# Shaping a minibinder against a stress-response A/B barrel protein

The starting design is a 68-residue minibinder that lays two helices and their connecting loop against a mostly helical face of its target, a stress-response A/B barrel domain-containing protein from Actinomycetes. Every structure and binding outcome here is a prediction, with no experimental measurement behind it.

Target sequence: MIRNVVMGRVRPGAEAALEDGLAGIAALDLPGMLANHVGRDAGLRAGGWDFAITNDWTDGAAYQAYDVDPEHNVHRASVVEACEQVARVQFEIPG

Starting binder: MTLEELLEKLERLQAAVAASRRGLIRGYEDPGYFPQTDEQFEATMEALEEYAARKFGEVYAEIEEALR

The predicted pose of the binder on its target:
Amino acid sequence: MIRNVVMGRVRPGAEAALEDGLAGIAALDLPGMLANHVGRDAGLRAGGWDFAITNDWTDGAAYQAYDVDPEHNVHRASVVEACEQVARVQFEIPG
Amino acid sequence: MTLEELLEKLERLQAAVAASRRGLIRGYEDPGYFPQTDEQFEATMEALEEYAARKFGEVYAEIEEALR
């Protein structure tokens, strides 16, 4: 299985675009999506990121289809445009 | 939902759609931002317009209902 993690730091004034984009990603239900979670930083430690997206995929091909999916990319564009910084990693998990 | 709340919802939706459009155009012009082929860009711009039409249509219908 593949776990995708995206986190970002929001640009001041871009909250509406971020919220719309995060809601759009949270609502996606695509082939091979095993889990999909979106959350804002819980405030447990200083110096962190503002939000995270995590989703799990049956395999790399399912993730790659997500990566180019037009509905996903409408909302990804909103999220990325709203951010000063974005960090990403996709890694294998036991499945 | 009040008319005032619906107008605020419309404003937020306009801002969100504009941000997605800017992000898609920026990504197309700057491959380091996030890569797109011409075909992927065209498909995603079409998806954005379909999304916007659907979401604005929903809000306009709520406004019409509130005006009855």
């Amino acid at each position: 299985m593949i776990r995708n993690v995206v986190m970002g730091r929001v640009r001041p004034g871009a909250e509406a675009a971020l919220e719309d984009g995060l809601a759009g990603i949270a609502a996606l239900d695509l082939p091979g999506m095993l889990a999909n979670h979106v959350g804002r930083d819980a405030g447990l430690r200083a110096g962190g990121w503002d939000f995270a997206i995590t989703n799990d995929w049956t395999d790399g091909a399912a993730y790659q289809a997500y990566d180019v999916d037009p509905e996903h990319n409408v909302h990804r564009a909103s999220v990325v445009e709203a951010c000063e910084q974005v960090a990403r990693v996709q890694f294998e998990i036991p499945g | 939902m009040t008319l005032e709340e619906l107008l605020e919802k419309l404003e937020r939706l306009q801002a969100a759609v504009a941000a997605s459009r800017r992000g898609l155009i920026r990504g197309y012009e700057d491959p380091g931002y996030f890569p797109q082929t011409d075909e992927q860009f065209e498909a995603t711009m079409e998806a954005l317009e379909e999304y916007a039409a659907r979401k604005f249509g929903e809000v306009y219908a709520e406004i019409e209902e509130a005006l009855r």

The binder's first helix runs past target Asp20, Ala77, Ser78 and Glu81. Its loop reaches target Arg76 and Val80, and its second helix covers target Pro70, Asn73, Val74 and His75. Each step makes substitutions in the parent sequence, the best design so far, and is judged against it. Residues belong to the binder unless labelled as the target's.

## The loop and the second helix

Q: Step 1 makes Phe34Ala + Thr44Asn. What happens to predicted affinity?

A: It falls. In the parent sequence, loop residue Phe34 rests against target Arg76 and Ala77, while Thr44 in the second helix meets target Asn73 and Val74. The variant cannot be placed reliably, and neither substitution can be blamed separately.

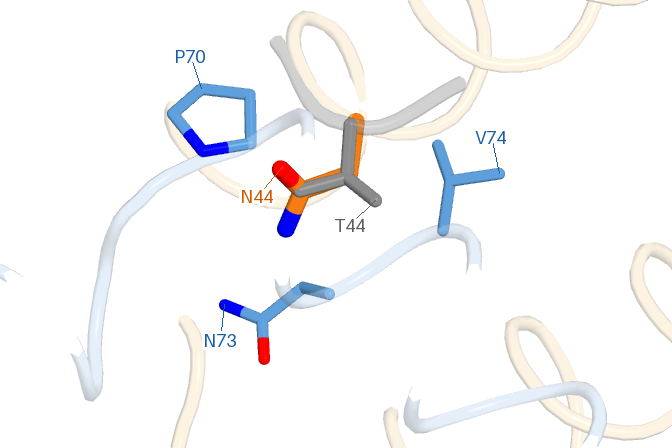
Thr44Asn laid onto the earlier pose, with the old side chain gray, the new one orange, and target Pro70, Asn73 and Val74 blue. Here and below, any dashes link polar atoms that lie close in one sampled model; a bond that most other predictions lack is treated as absent in the text.

Q: What does reversing a charge on the second helix, Glu50Arg, do in step 2?

A: Predicted affinity rises, and Arg50 joins the parent sequence. Neither side chain holds a steady contact with the target. A positive charge may suit this acidic surface, but the contacts do not explain the gain.

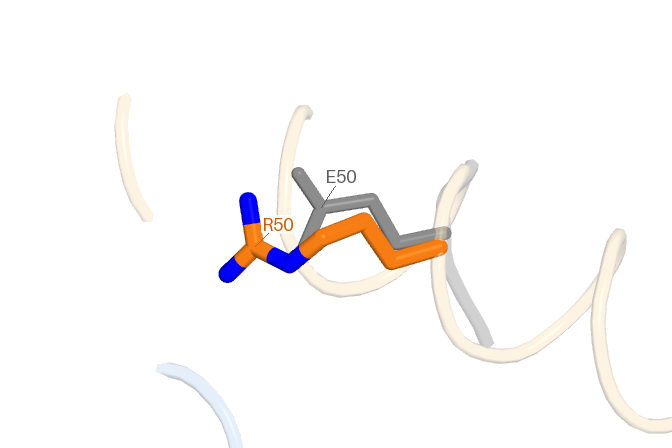
Glu50Arg, with no target residue close enough to be drawn.

Q: How does Tyr33Leu + Gln40Lys fare in step 3?

A: It is strongly disfavored by the calculation. Tyr33 in the loop lies against target Val80, and Gln40 in the second helix against target Val68. With a ring removed and a charge added, no dependable binding arrangement emerges to show which matters.

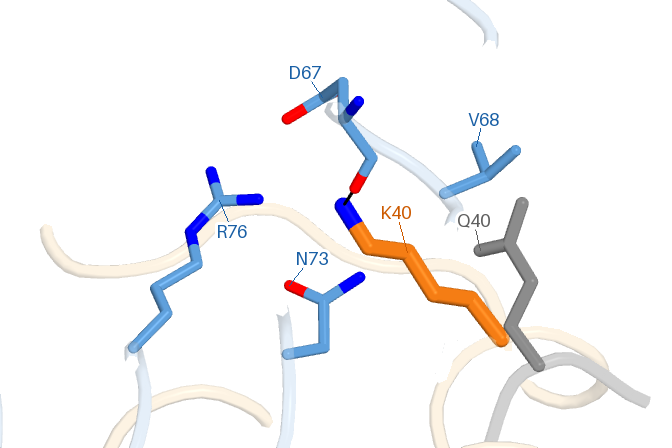
Gln40Lys beside target Asp67, Val68, Asn73 and Arg76.

Q: And Gln40Phe + Tyr51Met, in step 4?

A: Predicted affinity is far lower. Besides changing the neighbor of target Val68, this removes a tyrosine that hydrogen-bonds to target Asp20 and leans on target His75. Methionine has neither its hydroxyl nor its ring, though the variant's placement is uncertain and either substitution could be responsible.

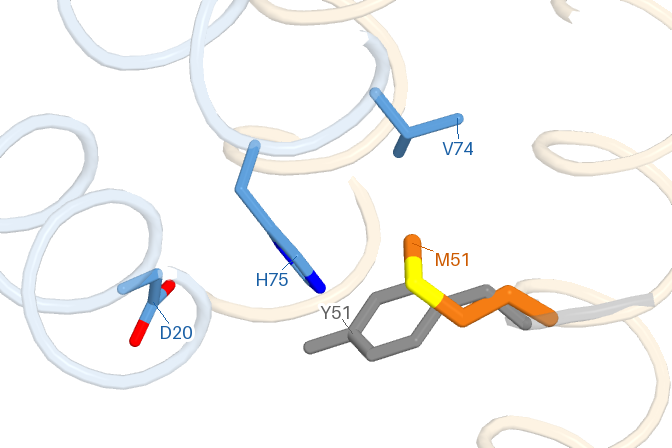
Tyr51Met near target Asp20, Val74 and His75.

## Around target Val74

Q: Step 5 alters the first helix with Arg12Ile + Leu24Phe. Which way does it go?

A: The variant is predicted to bind more weakly. Arg12 only grazes target Ala16 and Glu19, whereas Ile12 settles against that alanine. Phe24 extends leucine's contact with target Ala77 to target Asn73 and Val74, and salt bridges appear elsewhere, but Thr44 loses target Val74. The larger ring may displace useful packing.

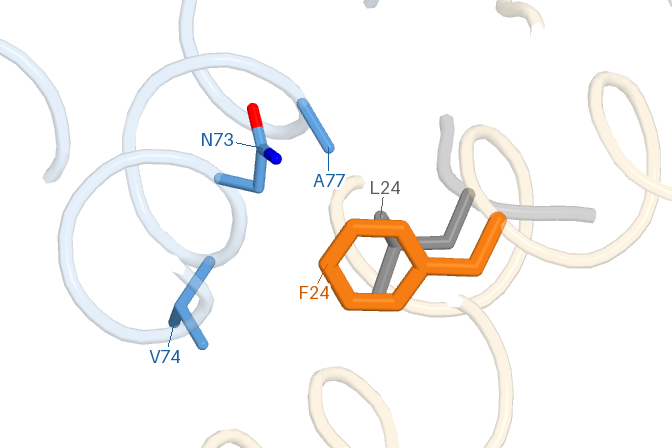
Leu24Phe with target Asn73, Val74 and Ala77.

Q: What follows from Tyr51Lys alone in step 6?

A: Predicted affinity falls steeply. A flexible, charged chain replaces the ring that meets target Asp20 and His75, and the complex is no longer modelled with confidence. Lysine could in principle pair with aspartate, so the result suggests that tyrosine's shape matters more here than opposite charge.

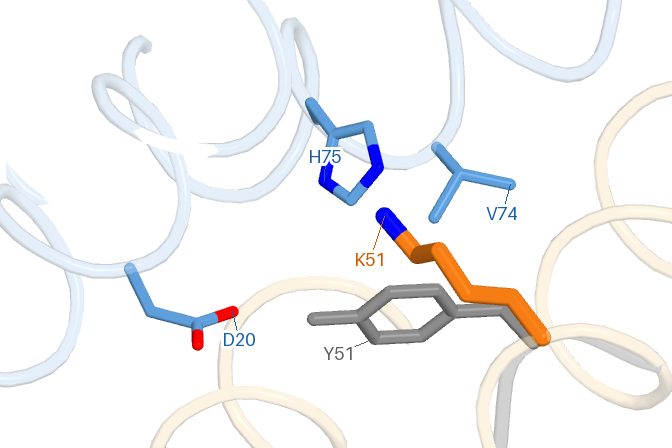
Tyr51Lys laid onto the earlier pose, with target Asp20, Val74 and His75.

Q: Step 7 enlarges two side chains, Phe34Trp + Leu48Phe. What is the result?

A: The pair is heavily disfavored by the calculation. In the parent sequence, Phe34 touches target Asn73, Arg76 and Ala77, and Leu48 in the second helix sits against target Val74. Crowding is plausible, but there is no trustworthy pose to confirm it.

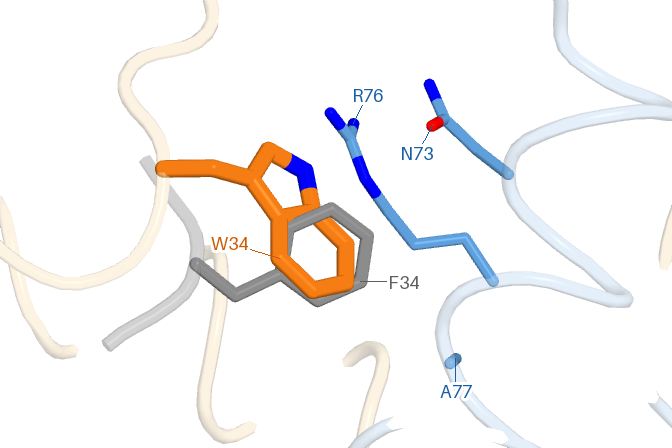
Phe34Trp beside target Asn73, Arg76 and Ala77.

Q: What about Leu48His by itself, in step 8?

A: Predicted affinity is lower. Histidine still reaches target Val74, while Arg22 loses its packing against target Glu81. A polar ring is probably a poorer partner than leucine for valine's methyl groups.

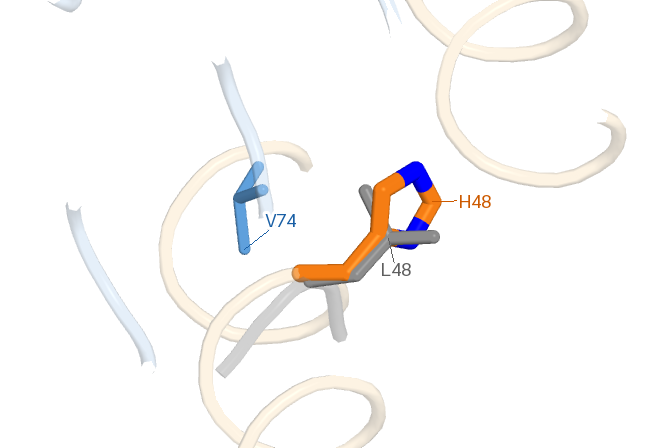
Leu48His next to target Val74.

## The first helix

Q: Step 9 adds a methyl group through Ser20Thr. How does the calculation respond?

A: It disfavors the change. Serine hydrogen-bonds to the backbone of target Val74; threonine bonds to target Ser78 instead. Ala47 gains contact with target Glu71, but Arg22 loses its salt bridge to target Glu81, suggesting that the branched side chain shifts how the binder sits.

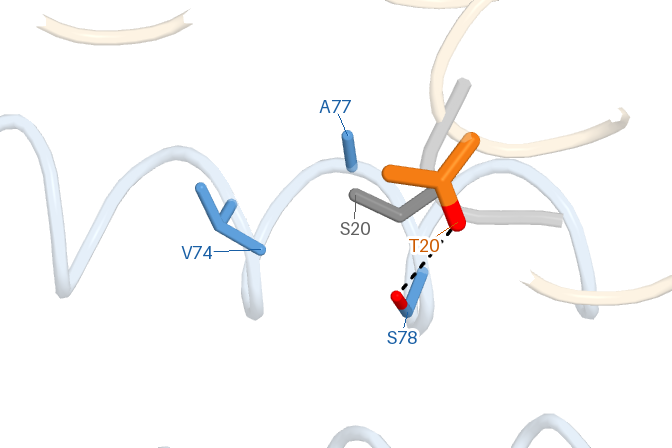
Ser20Thr with target Val74, Ala77 and Ser78.

Q: What does Ser20Arg do at the same position in step 10?

A: Predicted affinity is about the same, so serine stays. Arginine trades the backbone bond to target Val74 for a salt bridge to target Asp20, hydrogen bonds to that residue's backbone and target His75, and packing against target Val74 and Ser78. Binder Ala16 meanwhile loses target Asp20. Gains and losses may cancel.

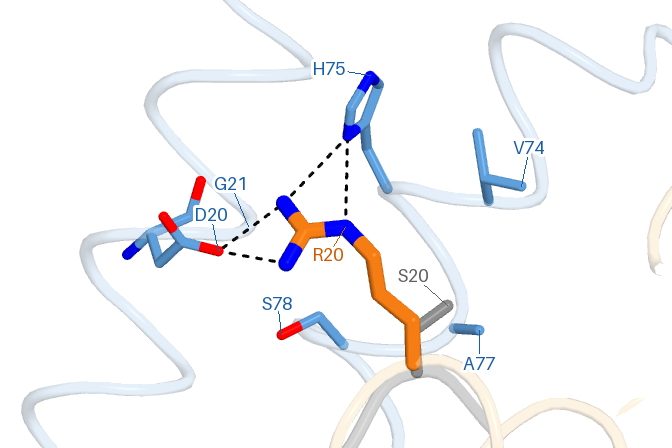
Ser20Arg among target Asp20, Val74, His75 and Ser78.

Q: Step 11 replaces two alanines, Ala16Thr + Ala19Leu. What happens?

A: This design is predicted to bind more tightly and becomes the parent sequence. Binder Ala16 touches target Asp20 and has a backbone hydrogen bond to target Ser78; Thr16 both touches and hydrogen-bonds to the aspartate. Leu19 lies against target Ser78 and Glu81, which alanine hardly reaches. Arg26 also gains a salt bridge to target Glu81, although Arg22 and Phe34 lose some packing. The pair probably fills this surface better, and the credit cannot be divided.

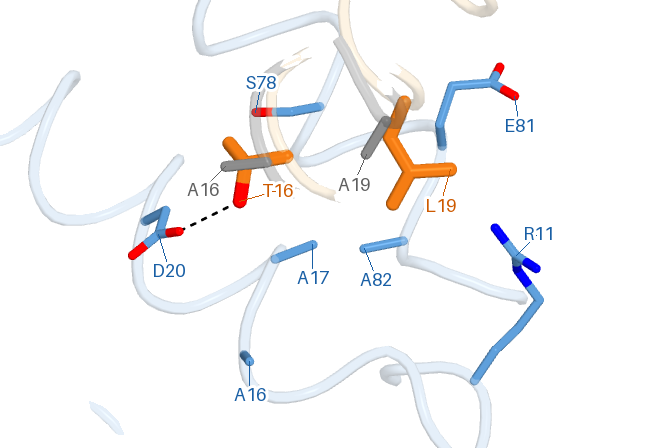
Ala16Thr + Ala19Leu with target Asp20, Ser78, Glu81 and their neighbors.

## From the loop across both helices

Q: Step 12 removes two loop rings with Tyr33Glu + Phe34Ala. Where does predicted affinity go?

A: It holds roughly level, and the parent sequence is kept. Tyr33 contacts target Val80 and hydrogen-bonds to target Glu81, and Phe34 meets target Arg76; neither replacement keeps a steady contact. The rings appear dispensable in this background, which their contacts would not suggest.

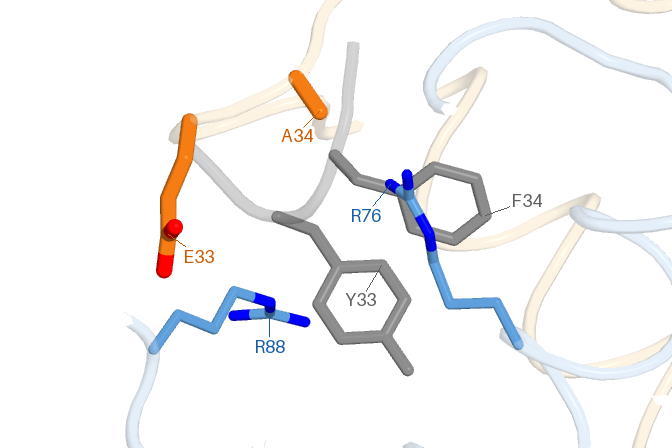
Tyr33Glu + Phe34Ala, with the old binder laid onto the new pose, near target Arg76 and Arg88.

Q: How does Arg22Asp + Thr44Leu compare in step 13?

A: It is predicted to bind far more weakly. Arg22 forms a salt bridge with target Glu81 near the like-charged target Arg11, and Thr44 nestles among target Pro70, Asn73 and Val74. Aspartate might repel the glutamate, or leucine might fit poorly, but the variant's position is too uncertain to say.

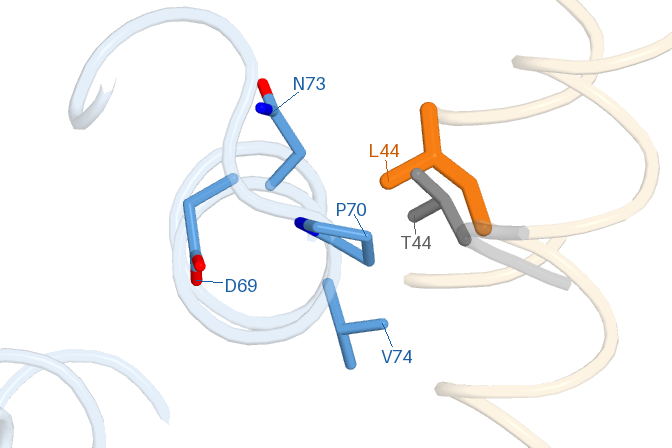
Thr44Leu beside target Asp69, Pro70, Asn73 and Val74.

Q: Step 14 introduces polar side chains, Phe34Gln + Leu48Glu. With what effect?

A: Predicted affinity falls sharply. Gln34 retains contact with target Arg76 and adds a hydrogen bond to target Asn73, while Glu48 remains against target Val74. Elsewhere, Leu19 loses target Ser78 and Thr44 loses target Val74. A charge pressed against valine is a likely cost, consistent with step 8, though not isolated here.

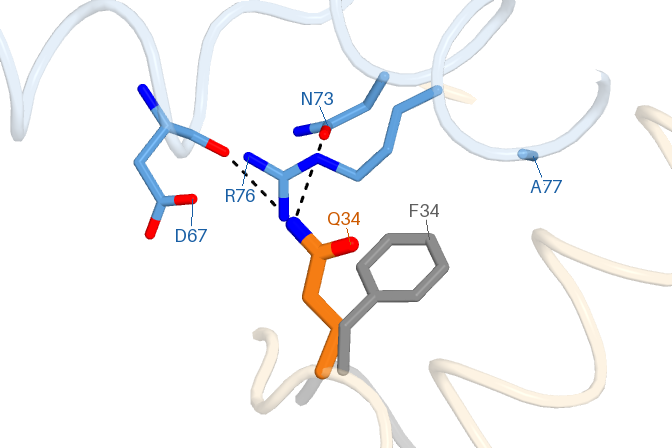
Phe34Gln with target Asp67, Asn73, Arg76 and Ala77.

Q: What comes of Thr16Asn + Tyr51Thr in step 15?

A: Much lower predicted affinity. In this parent sequence, Thr16 hydrogen-bonds to target Asp20 and Tyr51 covers target Val74 and His75. The variant finds no convincing placement. Threonine may be too short to replace the ring, and Asn16 may also contribute.

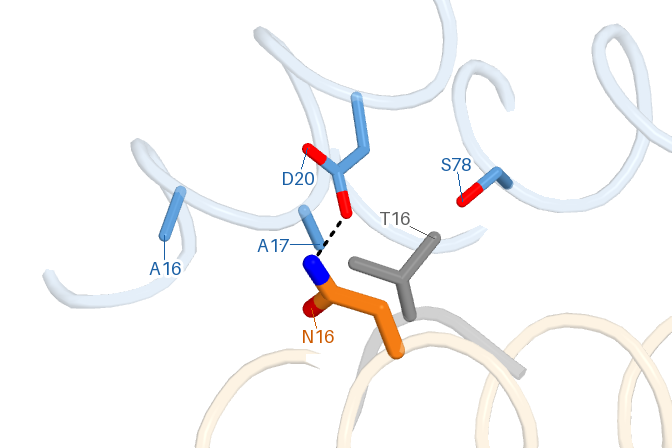
Thr16Asn near target Ala16, Ala17, Asp20 and Ser78.

Q: Step 16 makes Arg22Ala alone. What changes?

A: Predicted affinity is essentially unchanged, and Arg22 stays. Alanine only brushes target Glu81, giving up the salt bridge, but it also removes a positive charge near target Arg11. Lost attraction and relieved repulsion may balance.

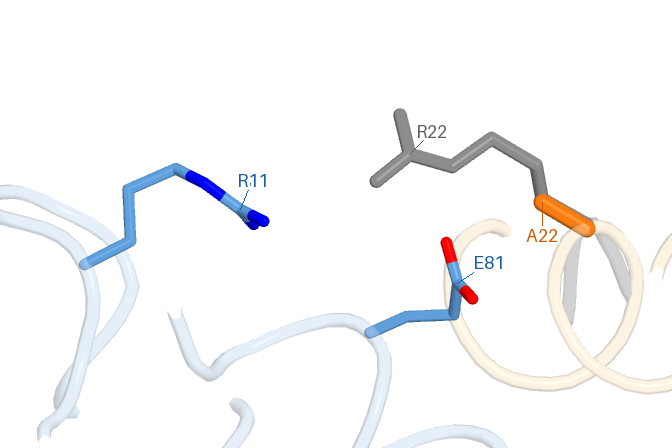
Arg22Ala with target Arg11 and Glu81.

Q: And Arg50His, in step 17?

A: The calculation shows no clear preference, so Arg50 remains. Arginine now forms a salt bridge with target Glu71, while histidine makes no lasting contact. That bridge seems to add little, and the gain in step 2 may owe more to removing glutamate.

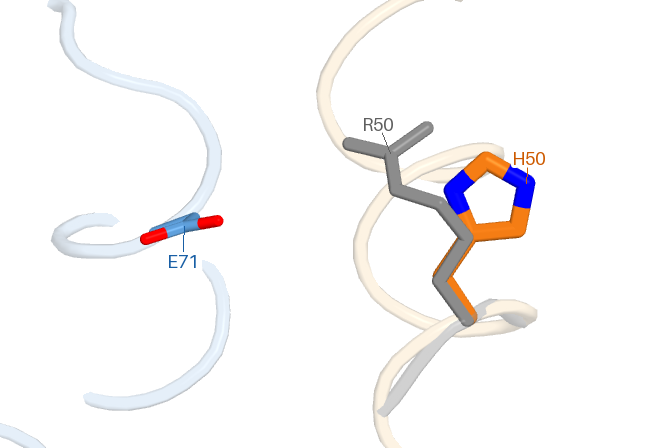
Arg50His near target Glu71.

Q: How is Leu19His + Tyr51Trp received in step 18?

A: It is strongly disfavored by the calculation. Leu19 ordinarily lies along target Ser78 and Glu81, and Tyr51 along target Val74 and His75; the new contacts cannot be assigned reliably. Tryptophan may be too bulky, although histidine could share the blame.

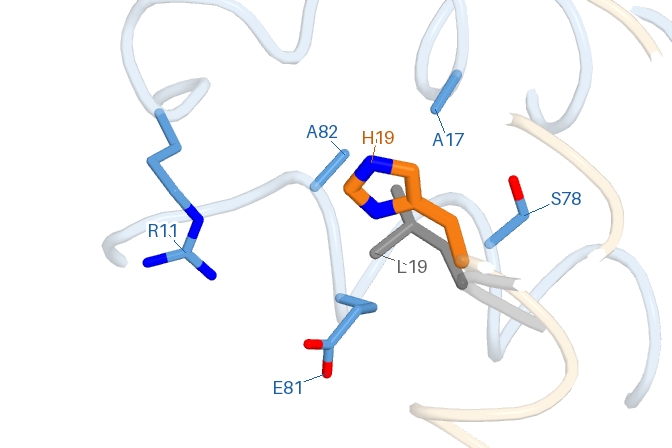
Leu19His among target Arg11, Ala17, Ser78, Glu81 and Ala82.

Q: Step 19 makes Thr44Asn on its own. What is the outcome?

A: Predicted affinity is higher, and Asn44 is carried forward. Threonine's packing against target Pro70, Asn73 and Val74 gives way to packing and a hydrogen bond with target Asn73, so pairing the two amides plausibly explains the gain. In step 1, the same substitution comes with Phe34Ala in a different parent sequence: a disfavored pair does not rule out each member.

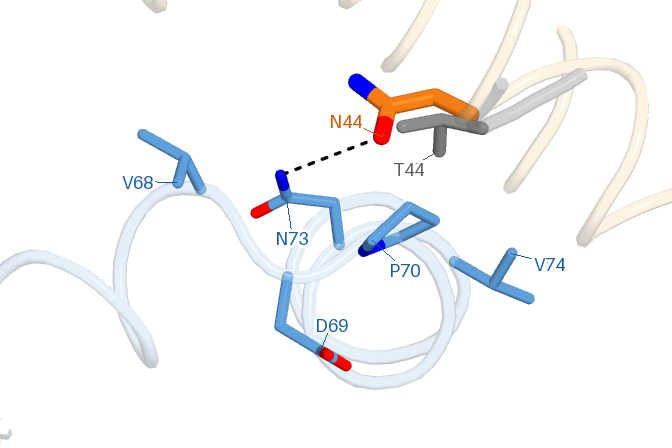
Thr44Asn with target Val68, Asp69, Pro70, Asn73 and Val74.

## The whole interface

The best design overall carries Ala16Thr + Ala19Leu + Thr44Asn + Glu50Arg and is predicted to bind far more tightly than the start.

Final binder: MTLEELLEKLERLQATVALSRRGLIRGYEDPGYFPQTDEQFEANMEALERYAARKFGEVYAEIEEALR

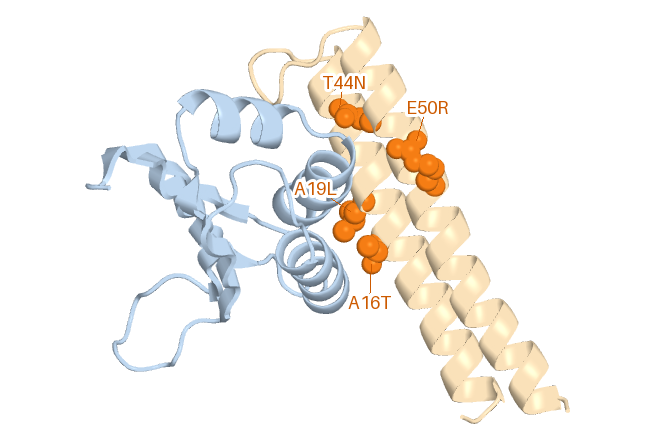
The final complex, with the target pale blue, the binder pale orange, and side chains that differ from the start as orange spheres.

The predictions favor an interface centered on target Val74 and His75, with aliphatic Leu48, aromatic Tyr51 and a small Ser20 bonding to the target's backbone. Around this center they favor an amide at position 44 facing target Asn73, and Thr16 together with Leu19 facing target Asp20, Ser78 and Glu81. Position 50 does about equally well with arginine or histidine, and position 22 with arginine or alanine. The loop rings at 33 and 34 can be given up in at least one background.

The predictions argue against glutamate at 50, threonine at 20 and polar or charged side chains at 48. Above all, they argue for keeping Tyr51, since every variant that replaces it, alone or in a pair, has far lower predicted affinity.